# Side-chain substitutions in a minibinder for a Duganella transcriptional regulator

The target is a transcriptional regulator from Duganella.

Target sequence: METTSGKGSKFLRYVQGEGKSYAALTQAVSAQRYLGQRVRFQARIKSREVSAWTGLWMRVDGRTPGSLAFYNSQDKPITGTSDWQTRSVTLDVPEEATTINFGVINAGTGQVWIDELSFEVVGKDVPVDSFQRNKLPESPTL

Starting binder sequence: MSEFVQLTVNVYDPETNTPRRITVTFLKKSDDVYKFTLKTDDFPVEVSIENPEEWSVELAPLP

Co-folded model of the target and the binder:
Amino acid sequence: METTSGKGSKFLRYVQGEGKSYAALTQAVSAQRYLGQRVRFQARIKSREVSAWTGLWMRVDGRTPGSLAFYNSQDKPITGTSDWQTRSVTLDVPEEATTINFGVINAGTGQVWIDELSFEVVGKDVPVDSFQRNKLPESPTL
Amino acid sequence: MSEFVQLTVNVYDPETNTPRRITVTFLKKSDDVYKFTLKTDDFPVEVSIENPEEWSVELAPLP
Repeated sequence: METTSGKGSKFLRYVQGEGKSYAALTQAVSAQRYLGQRVRFQARIKSREVSAWTGLWMRVDGRTPGSLAFYNSQDKPITGTSDWQTRSVTLDVPEEATTINFGVINAGTGQVWIDELSFEVVGKDVPVDSFQRNKLPESPTL
Repeated sequence: MSEFVQLTVNVYDPETNTPRRITVTFLKKSDDVYKFTLKTDDFPVEVSIENPEEWSVELAPLP
């Protein structure tokens, strides 16, 4: 029987020690159903005494080395103790993608919880996440 | 027919950055919620997870 108690209890992760590590919880799915589309991974996330940072992450891979798209929330870190908040990662899935990886990372000591996970196609009006957008000049300098 | 479920844990060697795969095996539970503590060197990690065969755990040292 499937339980509805997954809310707030899906998984709980503790990292103890000197803060010399990170831990990540990861799921990988085929990109086939999402090719050419924009995907949002969303979850409620709670932290306790996180020494460095925690956040949601997603990586889109293809047949060649290197990622096609990646975001791990490190530029908007959750640190220390915070109550449940909604976070998301939104990336485009290019036609050459083979795999989408996603989950939560906790860098350093502390605890992170995630719950109410969703993974869905969204419209192009939802912006993609990126660490830094480097705009190219519209005209060359001569 | 397996009465067990498995969770994959990848522990990365800090000097080579290569993963060592560990398989954690549980007896199936009716609520499908599994908890374990994994000791890695000097910093144990506790995990509570539902549907462990759909997830993997990555453990790596900070740079």

However plausible they seem, all structures and binding effects described here are computed predictions rather than measurements.

## The binder's fourth and fifth strands and nearby loops

The first variant is F43Q/E58K/P61G. In the starting binder, Phe43 rests against target Ser21, Glu58 lies against target Ala24 and shares a backbone hydrogen bond with it, and Pro61 grazes target Lys20, Ser21 and Tyr22. Under these substitutions, predicted binding is far worse, and the starting design remains the running best. The variant cannot be placed reliably on the target. The lost ring, the reversed charge or a looser backbone could each be responsible.

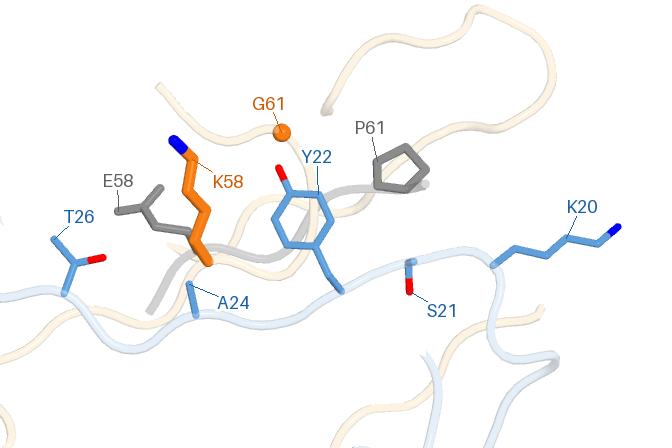
E58K/P61G near target Lys20, Ser21, Tyr22, Ala24 and Thr26, with old side chains in gray, new ones in orange and target residues in blue. Each close-up shows one of several predicted models, with close polar atoms joined by dashes; a bond that most other predictions lack is treated as absent in the text.

In S48A/E58D/L59A, binder Glu58 changes along with Ser48, which touches target Phe11, and Leu59, which touches target Ala23. Here the combination lowers predicted binding and is dropped. Ala48 keeps its contact with Phe11 and adds a backbone hydrogen bond, while binder Val45 now meets Ala23. Asp58 retains the backbone bond to target Ala24 but trades packing there for a hydrogen bond to target Thr26, and Ala59 hardly reaches the target. Lost packing may outweigh the new bonds, although no substitution is tested alone.

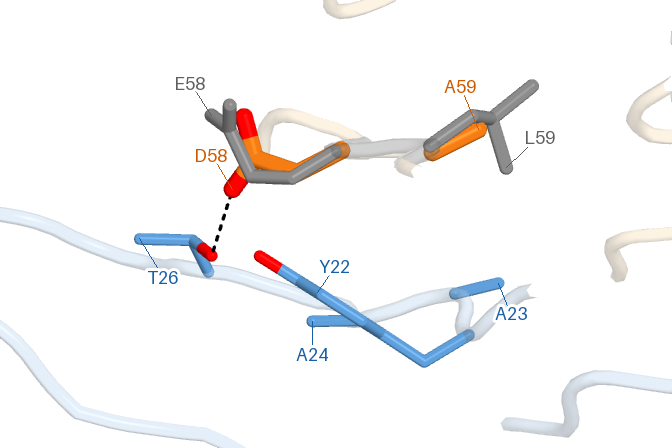
E58D/L59A beside target Tyr22, Ala23, Ala24 and Thr26.

E46L replaces a fourth-strand glutamate that only brushes target Leu12, Arg13 and Tyr14. Checked in silico, it looks like a large downgrade and is set aside. No dependable complex emerges. The faint original contacts do not explain so large a loss, though an acidic side chain may be preferred near the positive Arg13.

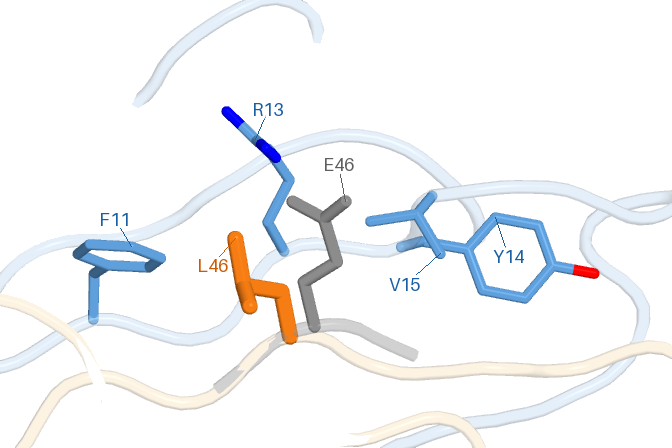
E46L beside target Phe11, Arg13, Tyr14 and Val15.

V33I enlarges a binder loop residue that has no persistent contact with the target. The modelled interface is likely about as good as that of the running best, so valine stays. Isoleucine also makes no lasting contact, which probably explains why its extra carbon matters little.

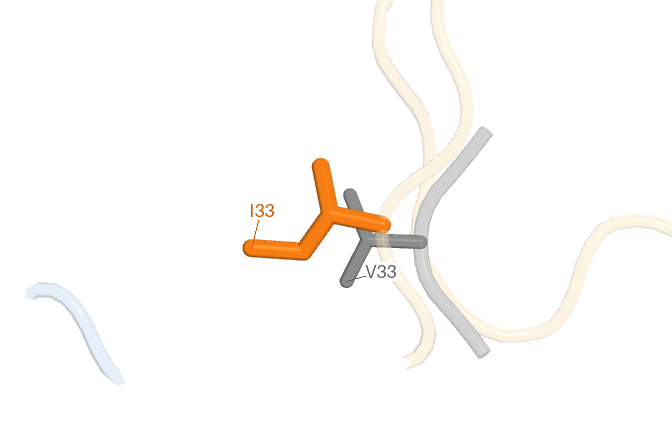
V33I, with no target residue close enough to be drawn.

F43Y/E46F/A60S revisits binder Phe43, beside target Ser21, and binder Glu46, near target Arg13. It also changes Ala60, which sits against target Tyr22 and pairs with its backbone. Under these substitutions, binding is expected to be far worse, and none is kept. The variant has no trustworthy bound arrangement. Losing Glu46 is a reasonable suspect given E46L, but the two added hydroxyl groups may also contribute.

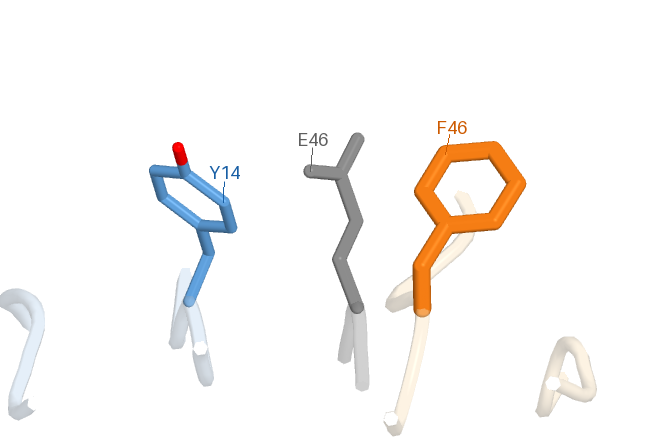
E46F near target Tyr14, with the variant laid onto the earlier design's pose.

S48I puts a branched, nonpolar side chain in place of the binder serine that touches target Phe11. Here the substitution sharply lowers computed binding and is rejected. The binder's placement becomes uncertain, so new contacts cannot be assigned. Isoleucine generally suits strands and aromatic neighbors, but this site may have too little room for it.

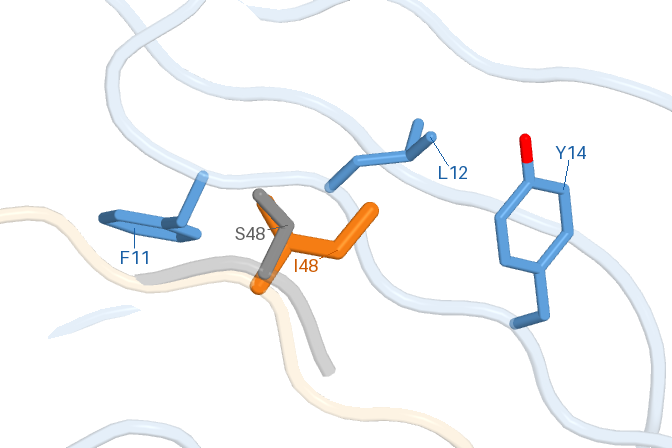
S48I near target Phe11, Leu12 and Tyr14, with the variant laid onto the earlier design's pose.

## The loop between the fourth and fifth strands

E50D shortens the binder glutamate that forms a salt bridge with target Lys10. The predicted interface is likely better than that of the running best, and E50D is carried forward. Asp50 keeps the salt bridge, and neighboring Ile49 now settles against Lys10. Holding the same charge on a side chain one methylene shorter may draw this part of the binder closer to the lysine.

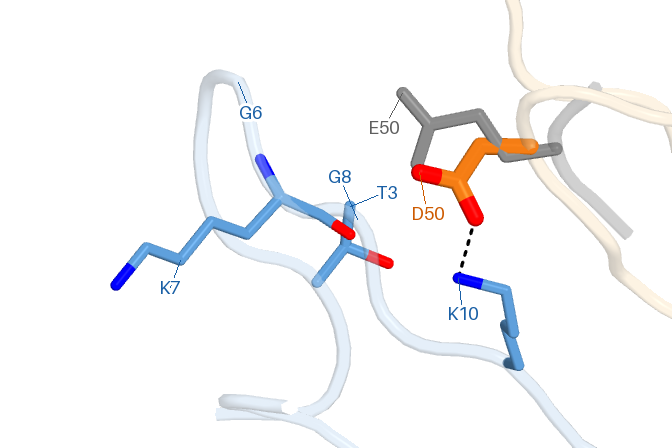
E50D with target Thr3, Gly6, Lys7, Gly8 and Lys10.

E46V/W55L/P61D is made on this new running best, in which binder Glu46 touches target Phe11 and forms both a backbone hydrogen bond and a salt bridge with target Arg13. Binder Trp55 nestles among target Lys10, Leu25, Thr26, Gln27, Phe102 and Leu117, while Pro61 still skims target residues 20 to 22. Under the triple substitution, predicted binding is far worse, and the variant is discarded. It yields no credible complex. Valine cannot form the salt bridge, and leucine probably cannot cover the surface that tryptophan does, but neither effect can be separated from the other or from P61D.

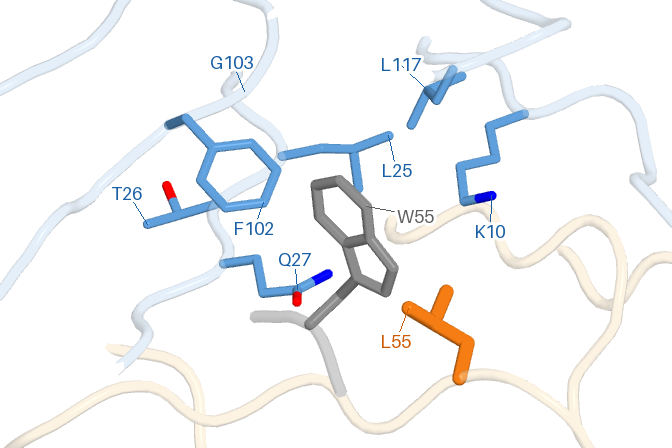
W55L among target Lys10, Leu25, Thr26, Gln27, Phe102, Gly103 and Leu117, with the variant laid onto the earlier design's pose.

## The fourth strand and an outlying loop

P44T replaces a binder proline that lies against target Val15 and hydrogen-bonds to its backbone. Here the substitution raises predicted binding and joins E50D in the running best. Thr44 keeps both interactions and adds a backbone bond to target Gln16. Elsewhere, binder Val45 gains contact with target Ala23 and binder Glu54 gains a backbone hydrogen bond to target Gln27, while binder Ile49 leaves target Leu25. Unlike proline, threonine has a backbone NH and favors strands, which may let the pairing extend.

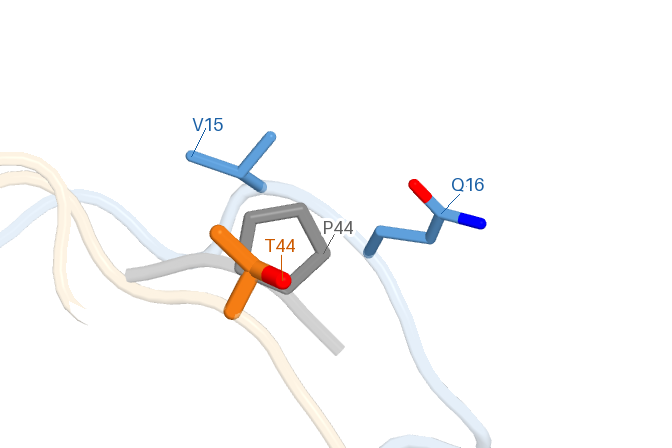
P44T beside target Val15 and Gln16.

E15K reverses the charge of a binder loop residue with no regular partner on the target. Checked in silico, it looks like a wash and is not retained. Lys15 finds no partner either, suggesting that charge at this position has little bearing on the interface.

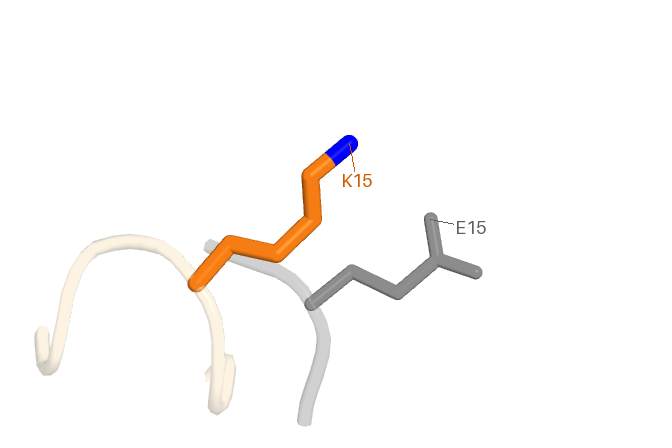
E15K, with the old binder laid onto the new pose and no target residue close enough to be drawn.

V45Y/V47I/S48G changes binder residues that touch target Ala23, Leu12 and Phe11, respectively. The computed interface is likely better than that of the running best, and all three substitutions are carried forward. Tyr45 reaches target Arg13 and Tyr14 as well as Ala23, and hydrogen-bonds to target Ser21, while binder Phe43 loses contact with Tyr14. Ile47 stays against Leu12. Gly48 gives up packing against Phe11 but keeps the backbone bond that Ser48 makes by this stage. The tyrosine's wider reach is an attractive explanation, and glycine fits the idea of a cramped site, but the gain can be assigned only to the group.

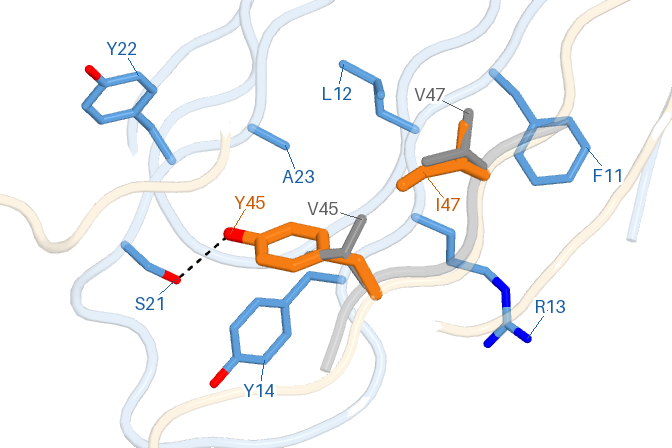
V45Y/V47I with target Phe11, Leu12, Arg13, Tyr14, Ser21, Tyr22 and Ala23.

## The fifth strand and the rim of the interface

A60G removes the methyl group from the binder residue that leans on target Tyr22 and pairs with its backbone. Under A60G, predicted binding is essentially unaffected, and alanine stays. Gly60 keeps the backbone bond and loses the packing, while binder Tyr45 and Leu62 gain packing against target Ser21 and Ala107, respectively. Either the methyl contributes little or these new contacts may compensate.

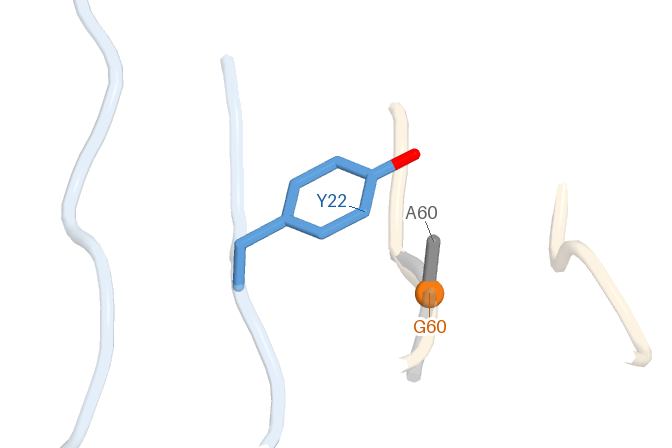
A60G beside target Tyr22.

P61F introduces an aromatic ring where the binder's proline makes only glancing contact with target Lys20, Ser21 and Tyr22. Here the substitution keeps modelled binding about steady and is not adopted. Phe61 touches the same residues just as lightly, so its bulk apparently finds no surface to cover.

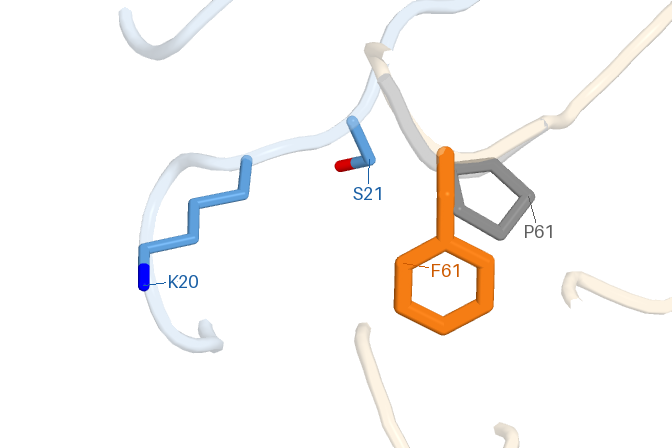
P61F near target Lys20 and Ser21.

E54D shortens the binder loop residue that makes a backbone hydrogen bond to target Gln27. Checked computationally, it looks like an even trade, and the running best is unchanged. Asp54 preserves the bond, as expected if side-chain length matters little to it.

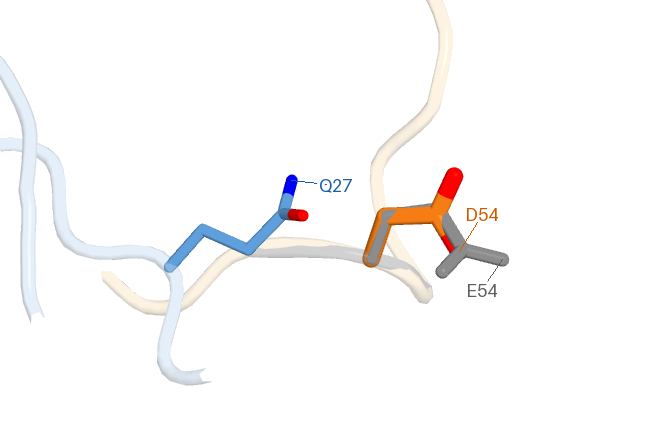
E54D beside target Gln27.

V33I recurs in a background where binder Val33 now touches target Ser9. The predicted interface is likely on a par with that of the running best, so valine again stays. Ile33 rests against target Gly8 instead, apparently exchanging one loop contact for another of similar value.

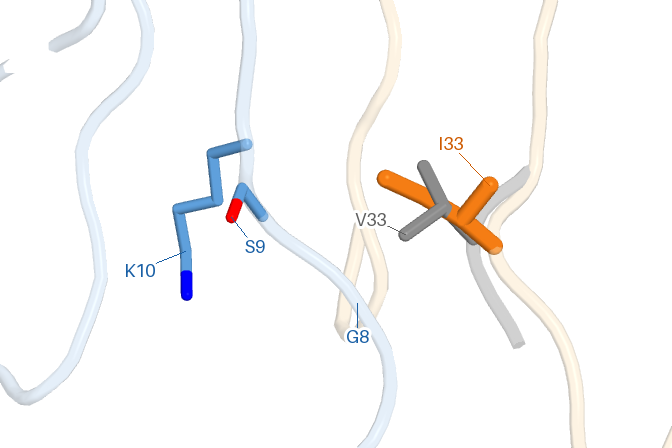
V33I near target Gly8, Ser9 and Lys10.

E54A removes the charge and most of the side chain from the binder residue bonded to target Gln27. Under E54A, expected binding is about the same, and glutamate is retained. Ala54 loses the hydrogen bond and only grazes target Thr26 and Gln27, suggesting that neither the bond nor the charge is essential.

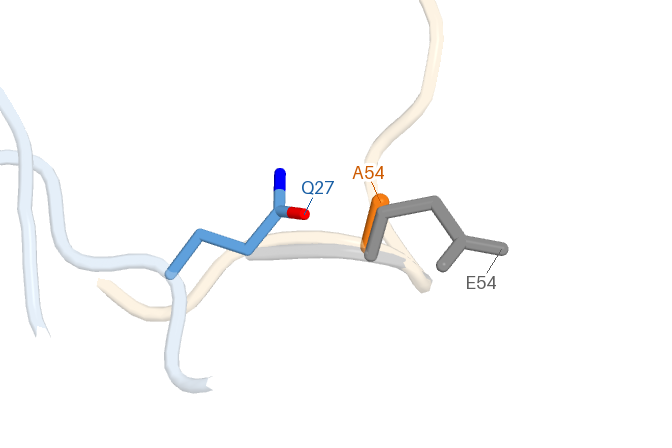
E54A beside target Gln27.

## The interface as a whole

The overall best design is P44T/V45Y/V47I/S48G/E50D. It is predicted to bind far better than the starting design, and its interface is modelled with confidence.

Final binder sequence: MSEFVQLTVNVYDPETNTPRRITVTFLKKSDDVYKFTLKTDDFTYEIGIDNPEEWSVELAPLP

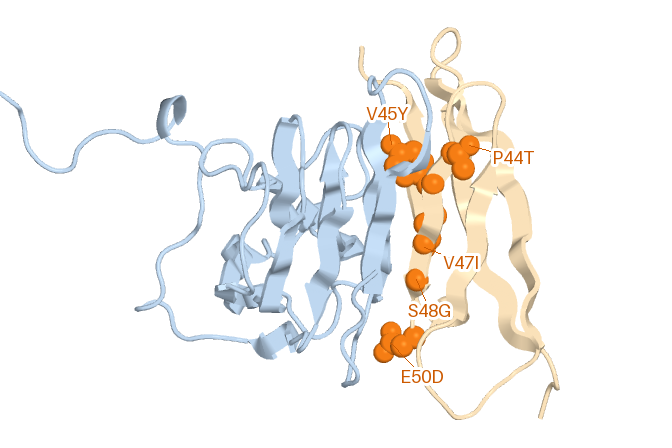
The whole final complex, with the target in pale blue, the binder in pale orange and side chains that differ from the start as orange spheres.

The predictions favor a binder that pairs its backbone with two stretches of this target. Binder residues 44, 46 and 48 bond along target Phe11 to Gln16, and binder residues 56, 58, 60 and 62 bond along target Lys20 to Thr26. Threonine is preferred to proline at binder position 44, probably because it extends that pairing.

They also favor acidic side chains opposite the target's basic ones: binder Glu46 at Arg13, and aspartate over glutamate at binder position 50, facing Lys10. Broad packing comes from binder Trp55, in the target patch around Leu25, Phe102 and Leu117, supported by binder Leu59 on target Ala23 and binder Leu62 on target Lys20 to Tyr22. Tyrosine at 45, isoleucine at 47 and glycine at 48 are favored as a set. Binder positions 15, 33, 54, 60 and 61 tolerate the single substitutions tried, without predicted gain.

The clearest things to avoid are a hydrophobic replacement for binder Glu46 and a bulky, branched residue at position 48. Shrinking binder Phe43, Trp55 or Leu59, or altering Glu58, also looks unfavorable in the predictions, although that evidence comes only from combined substitutions.